Designing an antibody Fv against a DUF6970 domain-containing protein

The target was a DUF6970 domain-containing protein from Bacteroidota.

Target sequence, possibly a single domain: MDALIDKLKKDELTYPPAAVYQYNYNNQRVYFVPAPCCDFFSTLYNDSCRVIAHPDGGITGRGDGRATDFFELRTDEVKIWEDIRKP

Starting Fv, with heavy (HC) and light (LC) chains each numbered sequentially: VH: EVQLVESGGGLVQPGGSLRLSCAASGFTFKNALMHWVRQAPGKGLEWVAYIWLVVNSPSYADSVKGRFTISADTSKNTAYLQMNSLRAEDTAVYYCARTDFGSGGAMAYWGQGTLVTVSS VL: DIQMTQSPSSLSASVGDRVTITCRASQSISNKLAWYQQKPGKAPKLLIYSASNLQSGVPSRFSGSRSGTDFTLTISSLQPEDFATYYCQQLRYVPLTFGQGTKVEIK

Folding the sequences together gives this model.
């Protein structure tokens, strides 16, 4: 996850600010990056930092059709990083 | 049809509290980005707060931090603004609004507003 | 915080006039700017998003443009229903600041 956060720090500052959230989902630690503004996918990562789904976002707001139960089943939310850069 | 309906405004003394409600329909509420925007009588628009419901993440204007709390109840499709330690300068019409990410993050949907008057 | 300086504060115009309203951001906000129309006693209505994109259902006489940190709303031929107050809002950085407004009045 440190490499993902370093990559996000190089992106343009956005509204809402970029952030990484940790959850328990299906008895696994997962990491969630919410969709930034304007038709981007959210991204769900496993504990090895590999993409496992885009549960929402995109043009339709419905993601890639994977992990559609993530928002119902996720627990133990921890915000592990948020972009605090000032313009 | 997207609809937002504010309620809970009224007259309150300085130092008092009010809770505003924003009842929502016609869209998927549980992943919305909801705002409160206020307008003092005869004045311009002022952004107050948002809550990003997909991660339950609030953000506030400095003028209300520590006094106001934005929240939501997804089972009721309702956003709330809890206003504590109210001051005369909080007198305004309070609008709720929803971001449309397909419209560049702009507030494409607004309620009718509810008036809050803070006066002795 | 990003300040949005809107000008003029008010203007008087006749039906059929070309009207131009400007907003200047205190720093770069890319194209992350919206324009709203508000009539007395009503909620604001989104007109333009991303500086130049016309919101669905908004008449084509409304247009927006950007030059650096300067943003312009143009009404090509003012109609009776266009007498209102107009606000810009930057949508790049929290807090999501508005301009102070421009009141367009009938001459």
């Amino acid at each position: 996850m440190d490499a993902l956060i370093d990559k996000l720090k190089k992106d343009e500052l956005t509204y809402p600010p970029a952030a990484v959230y940790q959850y328990n989902y299906n008895n696994q630690r997962v990491y969630f990056v919410p969709a930034p503004c304007c038709d981007f996918f959210s991204t769900l990562y496993n504990d090895s930092c590999r993409v496992i789904a885009h549960p929402d976002g995109g043009i339709t707001g419905r993601g890639d059709g994977r992990a559609t139960d993530f928002f119902e089943l996720r627990t133990d939310e921890v915000k592990i990083w948020e972009d605090i850069r000032k313009p | 049809e997207v609809q937002l309906v504010e309620s809970g405004g009224g007259l309150v003394q300085p130092g008092g509290s009010l809770r505003l409600s924003c009842a929502a329909s016609g869209f998927t509420f549980k992943n919305a980005l909801m705002h409160w925007v206020r307008q003092a009588p005869g004045k311009g628009l002022e952004w107050v707060a948002y809550i990003w419901l997909v991660v339950n993440s609030p953000s506030y204007a400095d003028s209300v931090k520590g006094r106001f709390t934005i929240s939501a109840d997804t089972s009721k499709n309702t956003a709330y603004l809890q206003m504590n330690s109210l001051r005369a300068e909080d007198t305004a019409v309070y609008y709720c609004a929803r971001t449309d990410f397909g419209s560049g993050g702009a507030m494409a949907y607004w309620g009718q507003g509810t008036l809050v008057t803070v006066s002795s | 915080d990003i300040q949005m300086t809107q000008s003029p504060s008010s203007l008087s115009a006749s039906v059929g006039d070309r009207v131009t309203i400007t907003c200047r951001a205190s720093q770069s906000i890319s194209n992350k700017l919206a324009w709203y129309q508000q009539k007395p006693g009503k909620a604001p209505k989104l007109l333009i998003y991303s500086a130049s994109n016309l919101q669905s259902g908004v008449p084509s006489r409304f247009s927006g443009s950007r030059s650096g940190t300067d943003f312009t709303l143009t009404i090509s031929s003012l109609q009776p229903e266009d007498f209102a107050t107009y606000y810009c809002q930057q949508l790049r950085y929290v807090p999501l600041t508005f301009g102070q407004g421009t009141k367009v009045e009938i001459k």

All structures and binding effects described here were computed, and none was measured.

The first candidate combined HC Y50W with LC L96I, and predicted binding was far weaker than for its parent, the starting design. HC Tyr50 had rested against target Tyr15 and Pro16, with LC Leu96 also against Tyr15. The candidate could not be placed reliably on the target. A larger ring may have crowded this spot, but either substitution could have been responsible.

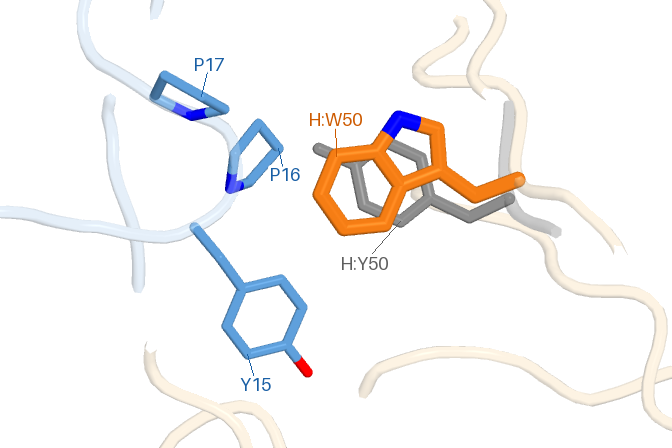
HC Y50W with target Tyr15, Pro16 and Pro17, showing the old side chain in gray, the new in orange and the target's residues in blue. In every panel, a dashed line is a polar contact in that particular model; some don't hold up in repeat predictions, and the text doesn't count them.

Together, HC S57L, HC F101V and LC Y93T were predicted to be very harmful. HC Ser57 had only grazed the target, whereas HC Phe101 had met target Cys37, and LC Tyr93 target Leu13 and Pro87. No dependable complex emerged, perhaps because two aromatic surfaces were lost.

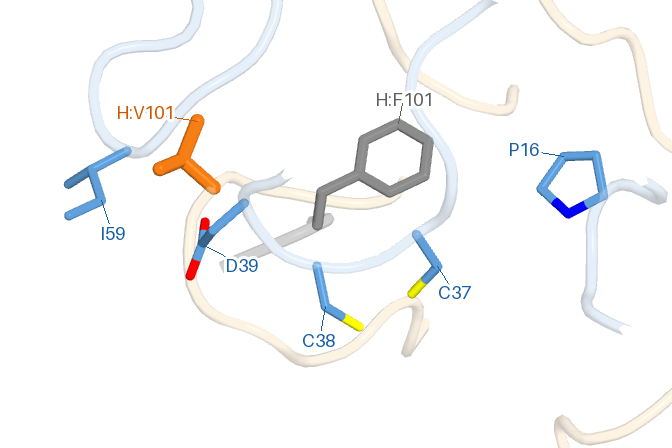
HC F101V, laid onto the parent's pose, with target Pro16, Cys37, Cys38, Asp39 and Ile59.

With HC V54E, HC S57L and LC R92Y, predicted binding was much weaker. HC Val54 had lain against target Phe32 and Phe71, a hydrophobic patch likely to disfavor a charge. Tyrosine also could not reproduce the salt bridge from LC Arg92 to target Glu12. The new contacts remained uncertain.

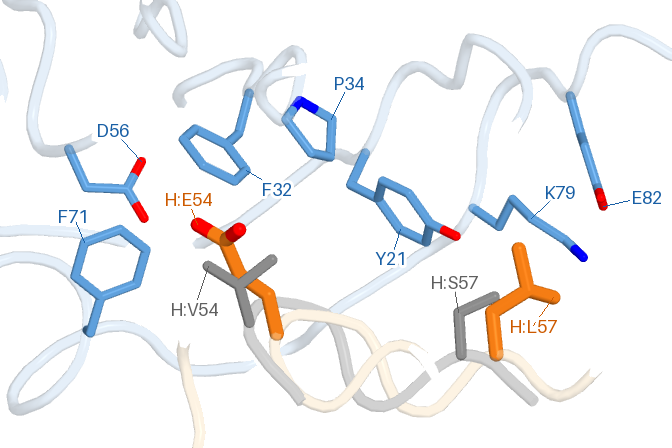
HC V54E and HC S57L with target residues including Tyr21, Phe32, Phe71 and Lys79.

The candidate carrying HC Y50E, HC F101L and HC G105L had far weaker predicted binding and no trustworthy placement. It removed the rings contacting target Tyr15, Pro16 and Cys37, and enlarged HC Gly105, whose backbone had hydrogen-bonded to target Tyr15. Burying a charge near that tyrosine was one possible cost.

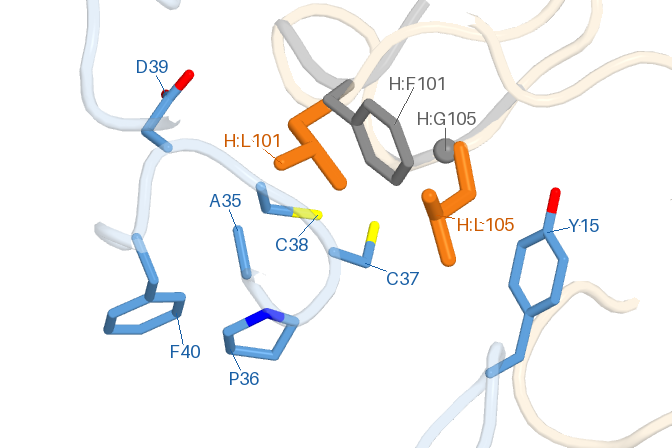
HC F101L and HC G105L, laid onto the parent's pose, with target Tyr15 and Ala35 through Phe40.

Pairing HC Y50F with LC Y93D was predicted to be strongly harmful. The first substitution removed only a hydroxyl, while the second replaced the ring lying on target Leu13 and Pro87 with a short acid. That seemed the greater mismatch, but there was no reliable structure to support the inference.

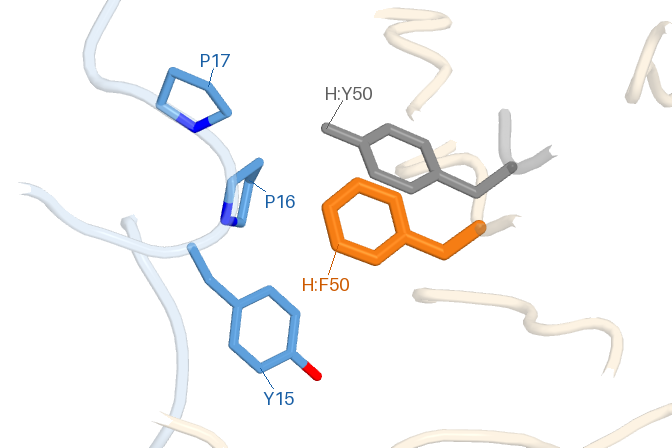
HC Y50F with target Tyr15, Pro16 and Pro17.

HC N31S, HC Y50L and LC R92K left predicted binding much weaker, so the starting design remained the parent. HC Asn31 had only brushed target Asp56, and lysine preserved the charge that had paired with target Glu12. Losing the ring against target Tyr15 and Pro16 was a plausible cause, although the candidate's placement was unresolved.

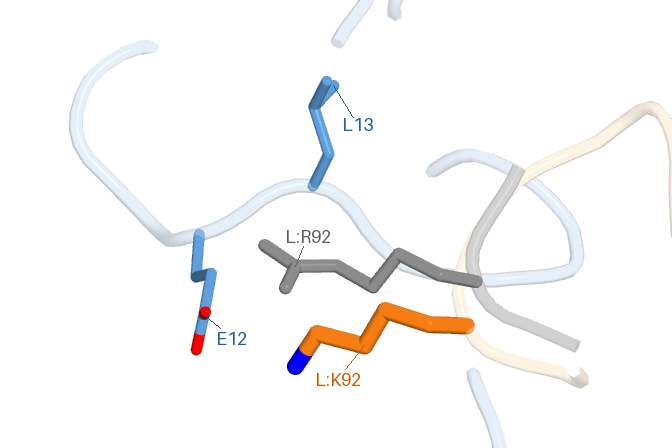
LC R92K with target Glu12 and Leu13.

With HC F29Y and HC G105R, predicted binding was stronger, and this candidate became the parent. HC Arg105 kept glycine's backbone hydrogen bond to target Tyr15, lay against target Tyr15 and Cys37, and hydrogen-bonded to the backbone of target Pro36. Arginine's long stem and polar tip seemed suited to this mix of nonpolar surface and exposed backbone. HC Tyr29 just reached target Cys38, whereas phenylalanine had made no consistent contact.

Nearby, HC Asn31 gained a hydrogen bond to the backbone of target Ala35, which HC Trp52 stopped contacting. HC Phe101 shifted from target Cys37 to Gly61, and HC Thr99 lost its bond to target Tyr15. Neither substitution could be credited alone.

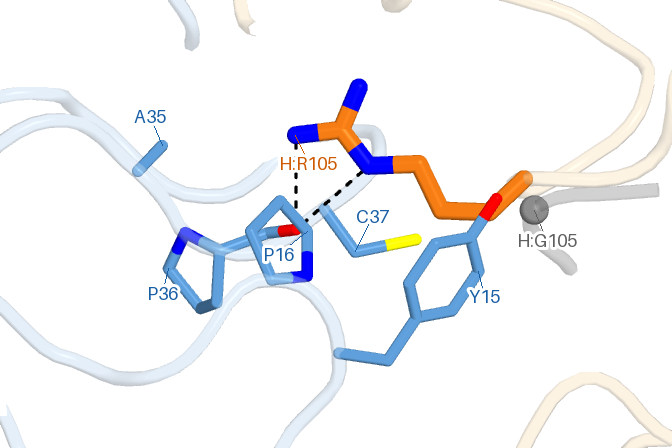
HC G105R with target Tyr15, Pro16, Ala35, Pro36 and Cys37.

On its own, LC L91Y was predicted to be helpful and was carried forward. Both leucine and tyrosine sat against target Tyr15, but the broader ring may have fitted it better. LC Val94 now met that tyrosine too, and HC Tyr29 hydrogen-bonded to the backbone of target Cys38, although HC Arg105 lost its backbone bond to target Tyr15.

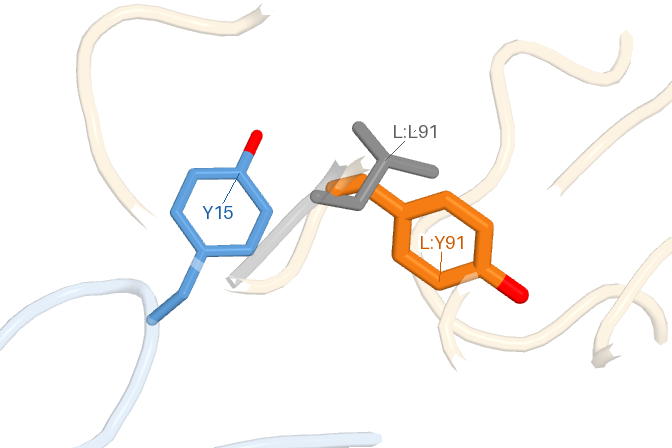
LC L91Y with target Tyr15.

The single substitution HC G104S made predicted binding weaker and was dropped. Glycine had lightly touched target Cys37 and Cys38, while serine made no lasting contact. HC Tyr29 lost its bond to target Cys38, HC Phe101 its contact with that cysteine, and HC Lys30 its contact with target Phe71. Gains at target Tyr15, Pro16 and Gly61 apparently did not compensate. Glycine may have allowed a loop shape that serine disfavored.

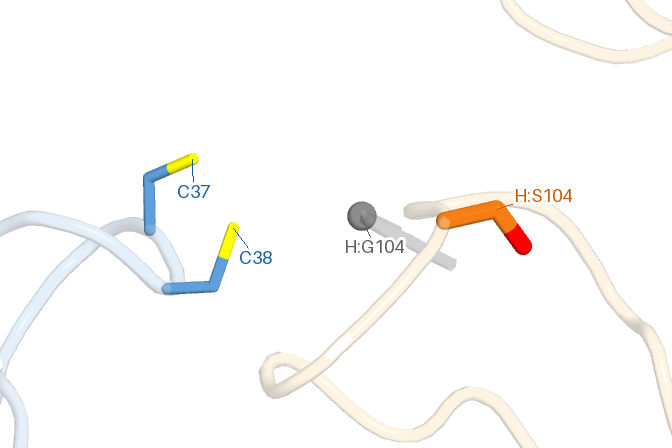
HC G104S with target Cys37 and Cys38.

Combining HC Y50L and HC R105S was predicted to be very harmful. Both parent residues had lined target Tyr15, and the arginine had also reached target Pro36 and Cys37. The smaller replacements probably covered less of this surface, though no reliable complex was obtained.

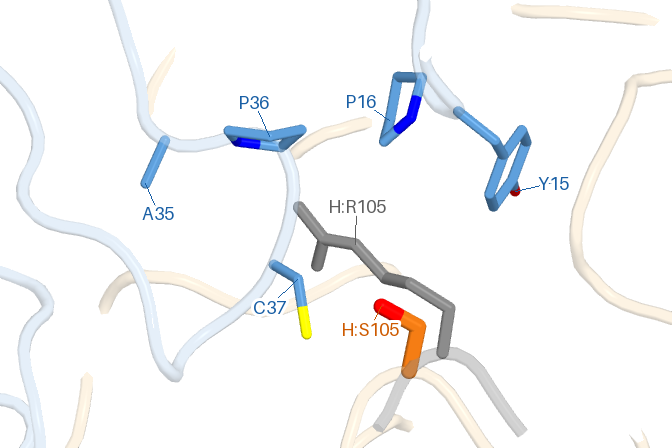
HC R105S with target Tyr15, Pro16, Ala35, Pro36 and Cys37.

For HC Y29F with HC L33M, predicted binding was far weaker. Lacking the hydroxyl, HC Phe29 lost the hydrogen bond to target Cys38 and settled against target Gly61. HC Met33 contacted target Tyr15 and Pro16 as leucine had, and HC His35 and HC Arg105 even gained hydrogen bonds. The lost bond or methionine's flexibility may have mattered, but the contacts did not explain so large a decline.

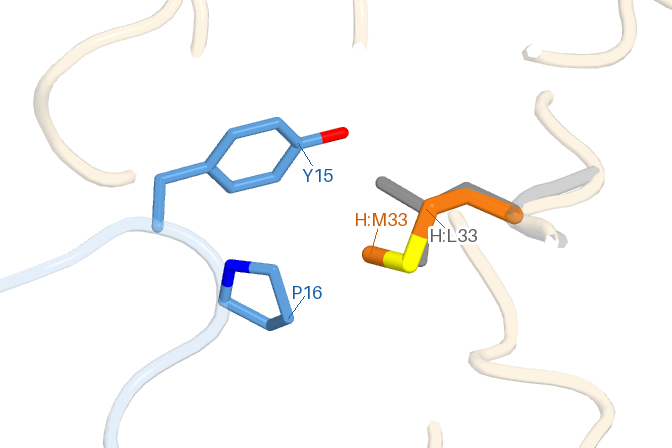
HC L33M with target Tyr15 and Pro16.

HC Y50M and LC Y91W together gave much weaker predicted binding. HC Met50 kept contact with target Tyr15 but lost Pro16, and LC Trp91 only skimmed the target tyrosine its predecessor had rested on. HC Arg105 also came away from target Tyr15, and LC Tyr93 from target Leu13. This suggested that the site needed a particular shape as well as hydrophobicity.

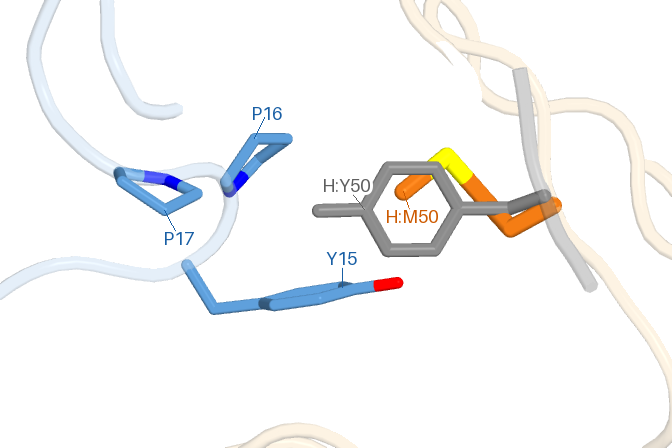
HC Y50M with target Tyr15, Pro16 and Pro17.

As a set, HC L33I, HC S57T and LC R92K were predicted to be helpful, giving a new parent. HC Ile33 retained the contacts with target Tyr15 and Pro16. HC Thr57 hydrogen-bonded to target Tyr21, where serine had bonded to target Lys79. LC Lys92 kept arginine's salt bridge to target Glu12 and its bond to the backbone of target Leu13. It also lay along Glu12 and formed a backbone-to-backbone hydrogen bond with target Tyr15, a residue that HC His35 again touched and bonded to.

The gain could not be assigned to one substitution. However, LC R92K had earlier accompanied HC N31S and HC Y50L in a steep predicted loss, so a poor combination did not rule out each of its members.

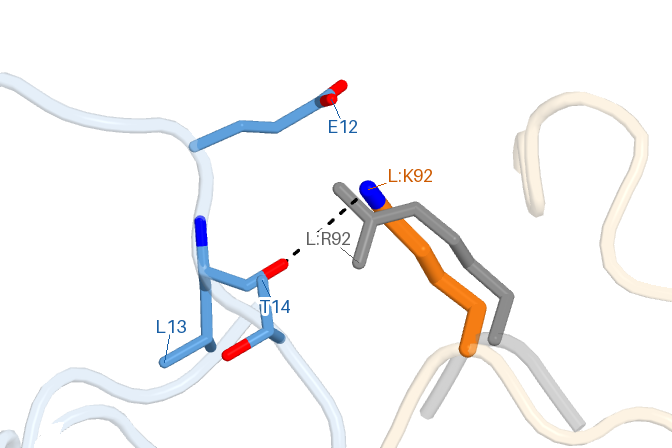
LC R92K with target Glu12, Leu13 and Thr14.

HC F101Y with HC R105L was predicted to be harmless but no improvement, and the parent was kept. HC Phe101 had covered target Cys38, Asp39, Thr60 and Gly61, whereas tyrosine met target Cys37, Gly57 and Gly61 and bonded to the backbone of Gly58. HC Leu105 lay against target Tyr15, Pro36 and Cys37 without arginine's hydrogen bonds. Nonpolar contact may have supplied much of that position's value, or the two substitutions may have offset each other.

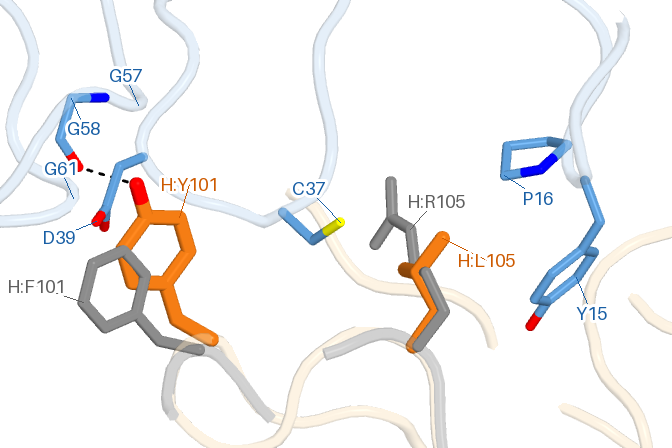
HC F101Y and HC R105L with target residues including Tyr15, Cys37, Gly58 and Gly61.

With HC N31D, HC Y50P and HC V55T, predicted binding was far weaker, and no credible placement was found. HC Asn31 had bonded to the backbone of target Ala35, and aspartate lacks its donor group. Proline removed the aromatic ring beside target Tyr15, while threonine added polarity where HC Val55 had met target Tyr21, Phe32 and Pro34. Any of these could have contributed.

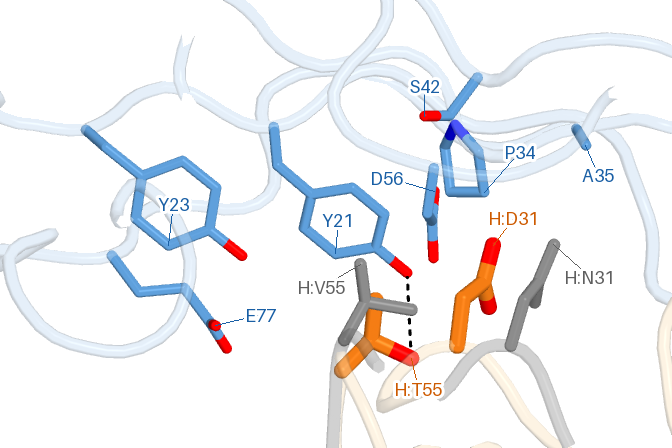
HC V55T and HC N31D with target residues including Tyr21, Pro34, Ala35 and Asp56.

The best design carried HC F29Y, L33I, S57T and G105R, plus LC L91Y and R92K. Its predicted binding was far stronger than the starting design's, and its interface was modelled with confidence.

Final sequence: VH: EVQLVESGGGLVQPGGSLRLSCAASGFTYKNAIMHWVRQAPGKGLEWVAYIWLVVNTPSYADSVKGRFTISADTSKNTAYLQMNSLRAEDTAVYYCARTDFGSGRAMAYWGQGTLVTVSS VL: DIQMTQSPSSLSASVGDRVTITCRASQSISNKLAWYQQKPGKAPKLLIYSASNLQSGVPSRFSGSRSGTDFTLTISSLQPEDFATYYCQQYKYVPLTFGQGTKVEIK

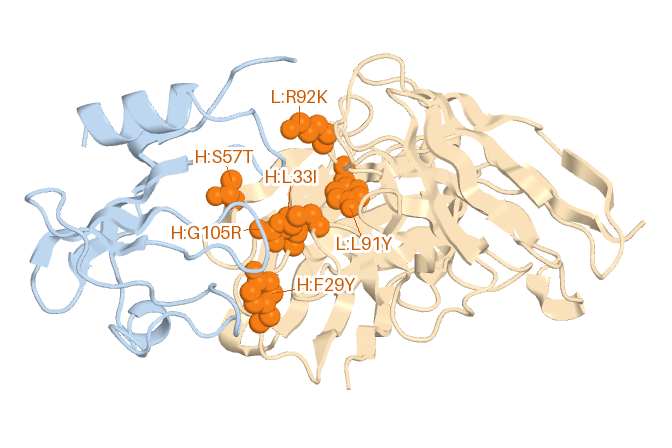
The final complex, with the target pale blue, the binder pale orange and side chains that differ from the start as orange spheres.

Overall, the predictions favored a binder that enclosed target Tyr15 with aromatic and compact hydrophobic side chains: HC Ile33, His35 and Tyr50, and LC Tyr91, Val94 and Leu96. Among these, only LC Tyr91 had its benefit isolated. They also favored a side chain at HC 105 able to span target Tyr15 and Cys37, either arginine or, alongside HC Tyr101, leucine.

Around that center, the favored models had an aromatic ring at HC 101 near target Gly61 and another at LC 93 against target Leu13 and Pro87. Hydrophobic HC Trp52, Val54 and Val55 covered the patch containing target Phe32, Pro34 and Phe71. A positive charge at LC 92 paired with target Glu12, while HC Tyr29, Asn31 and Thr57 supplied hydrogen bonds.

The predictions argued against serine in place of HC Gly104 and, less directly, against acidic or polar groups on the hydrophobic patches or tryptophan at LC 91. They most consistently disfavored replacing HC Tyr50: it was never changed alone, but every candidate without it had far weaker predicted binding.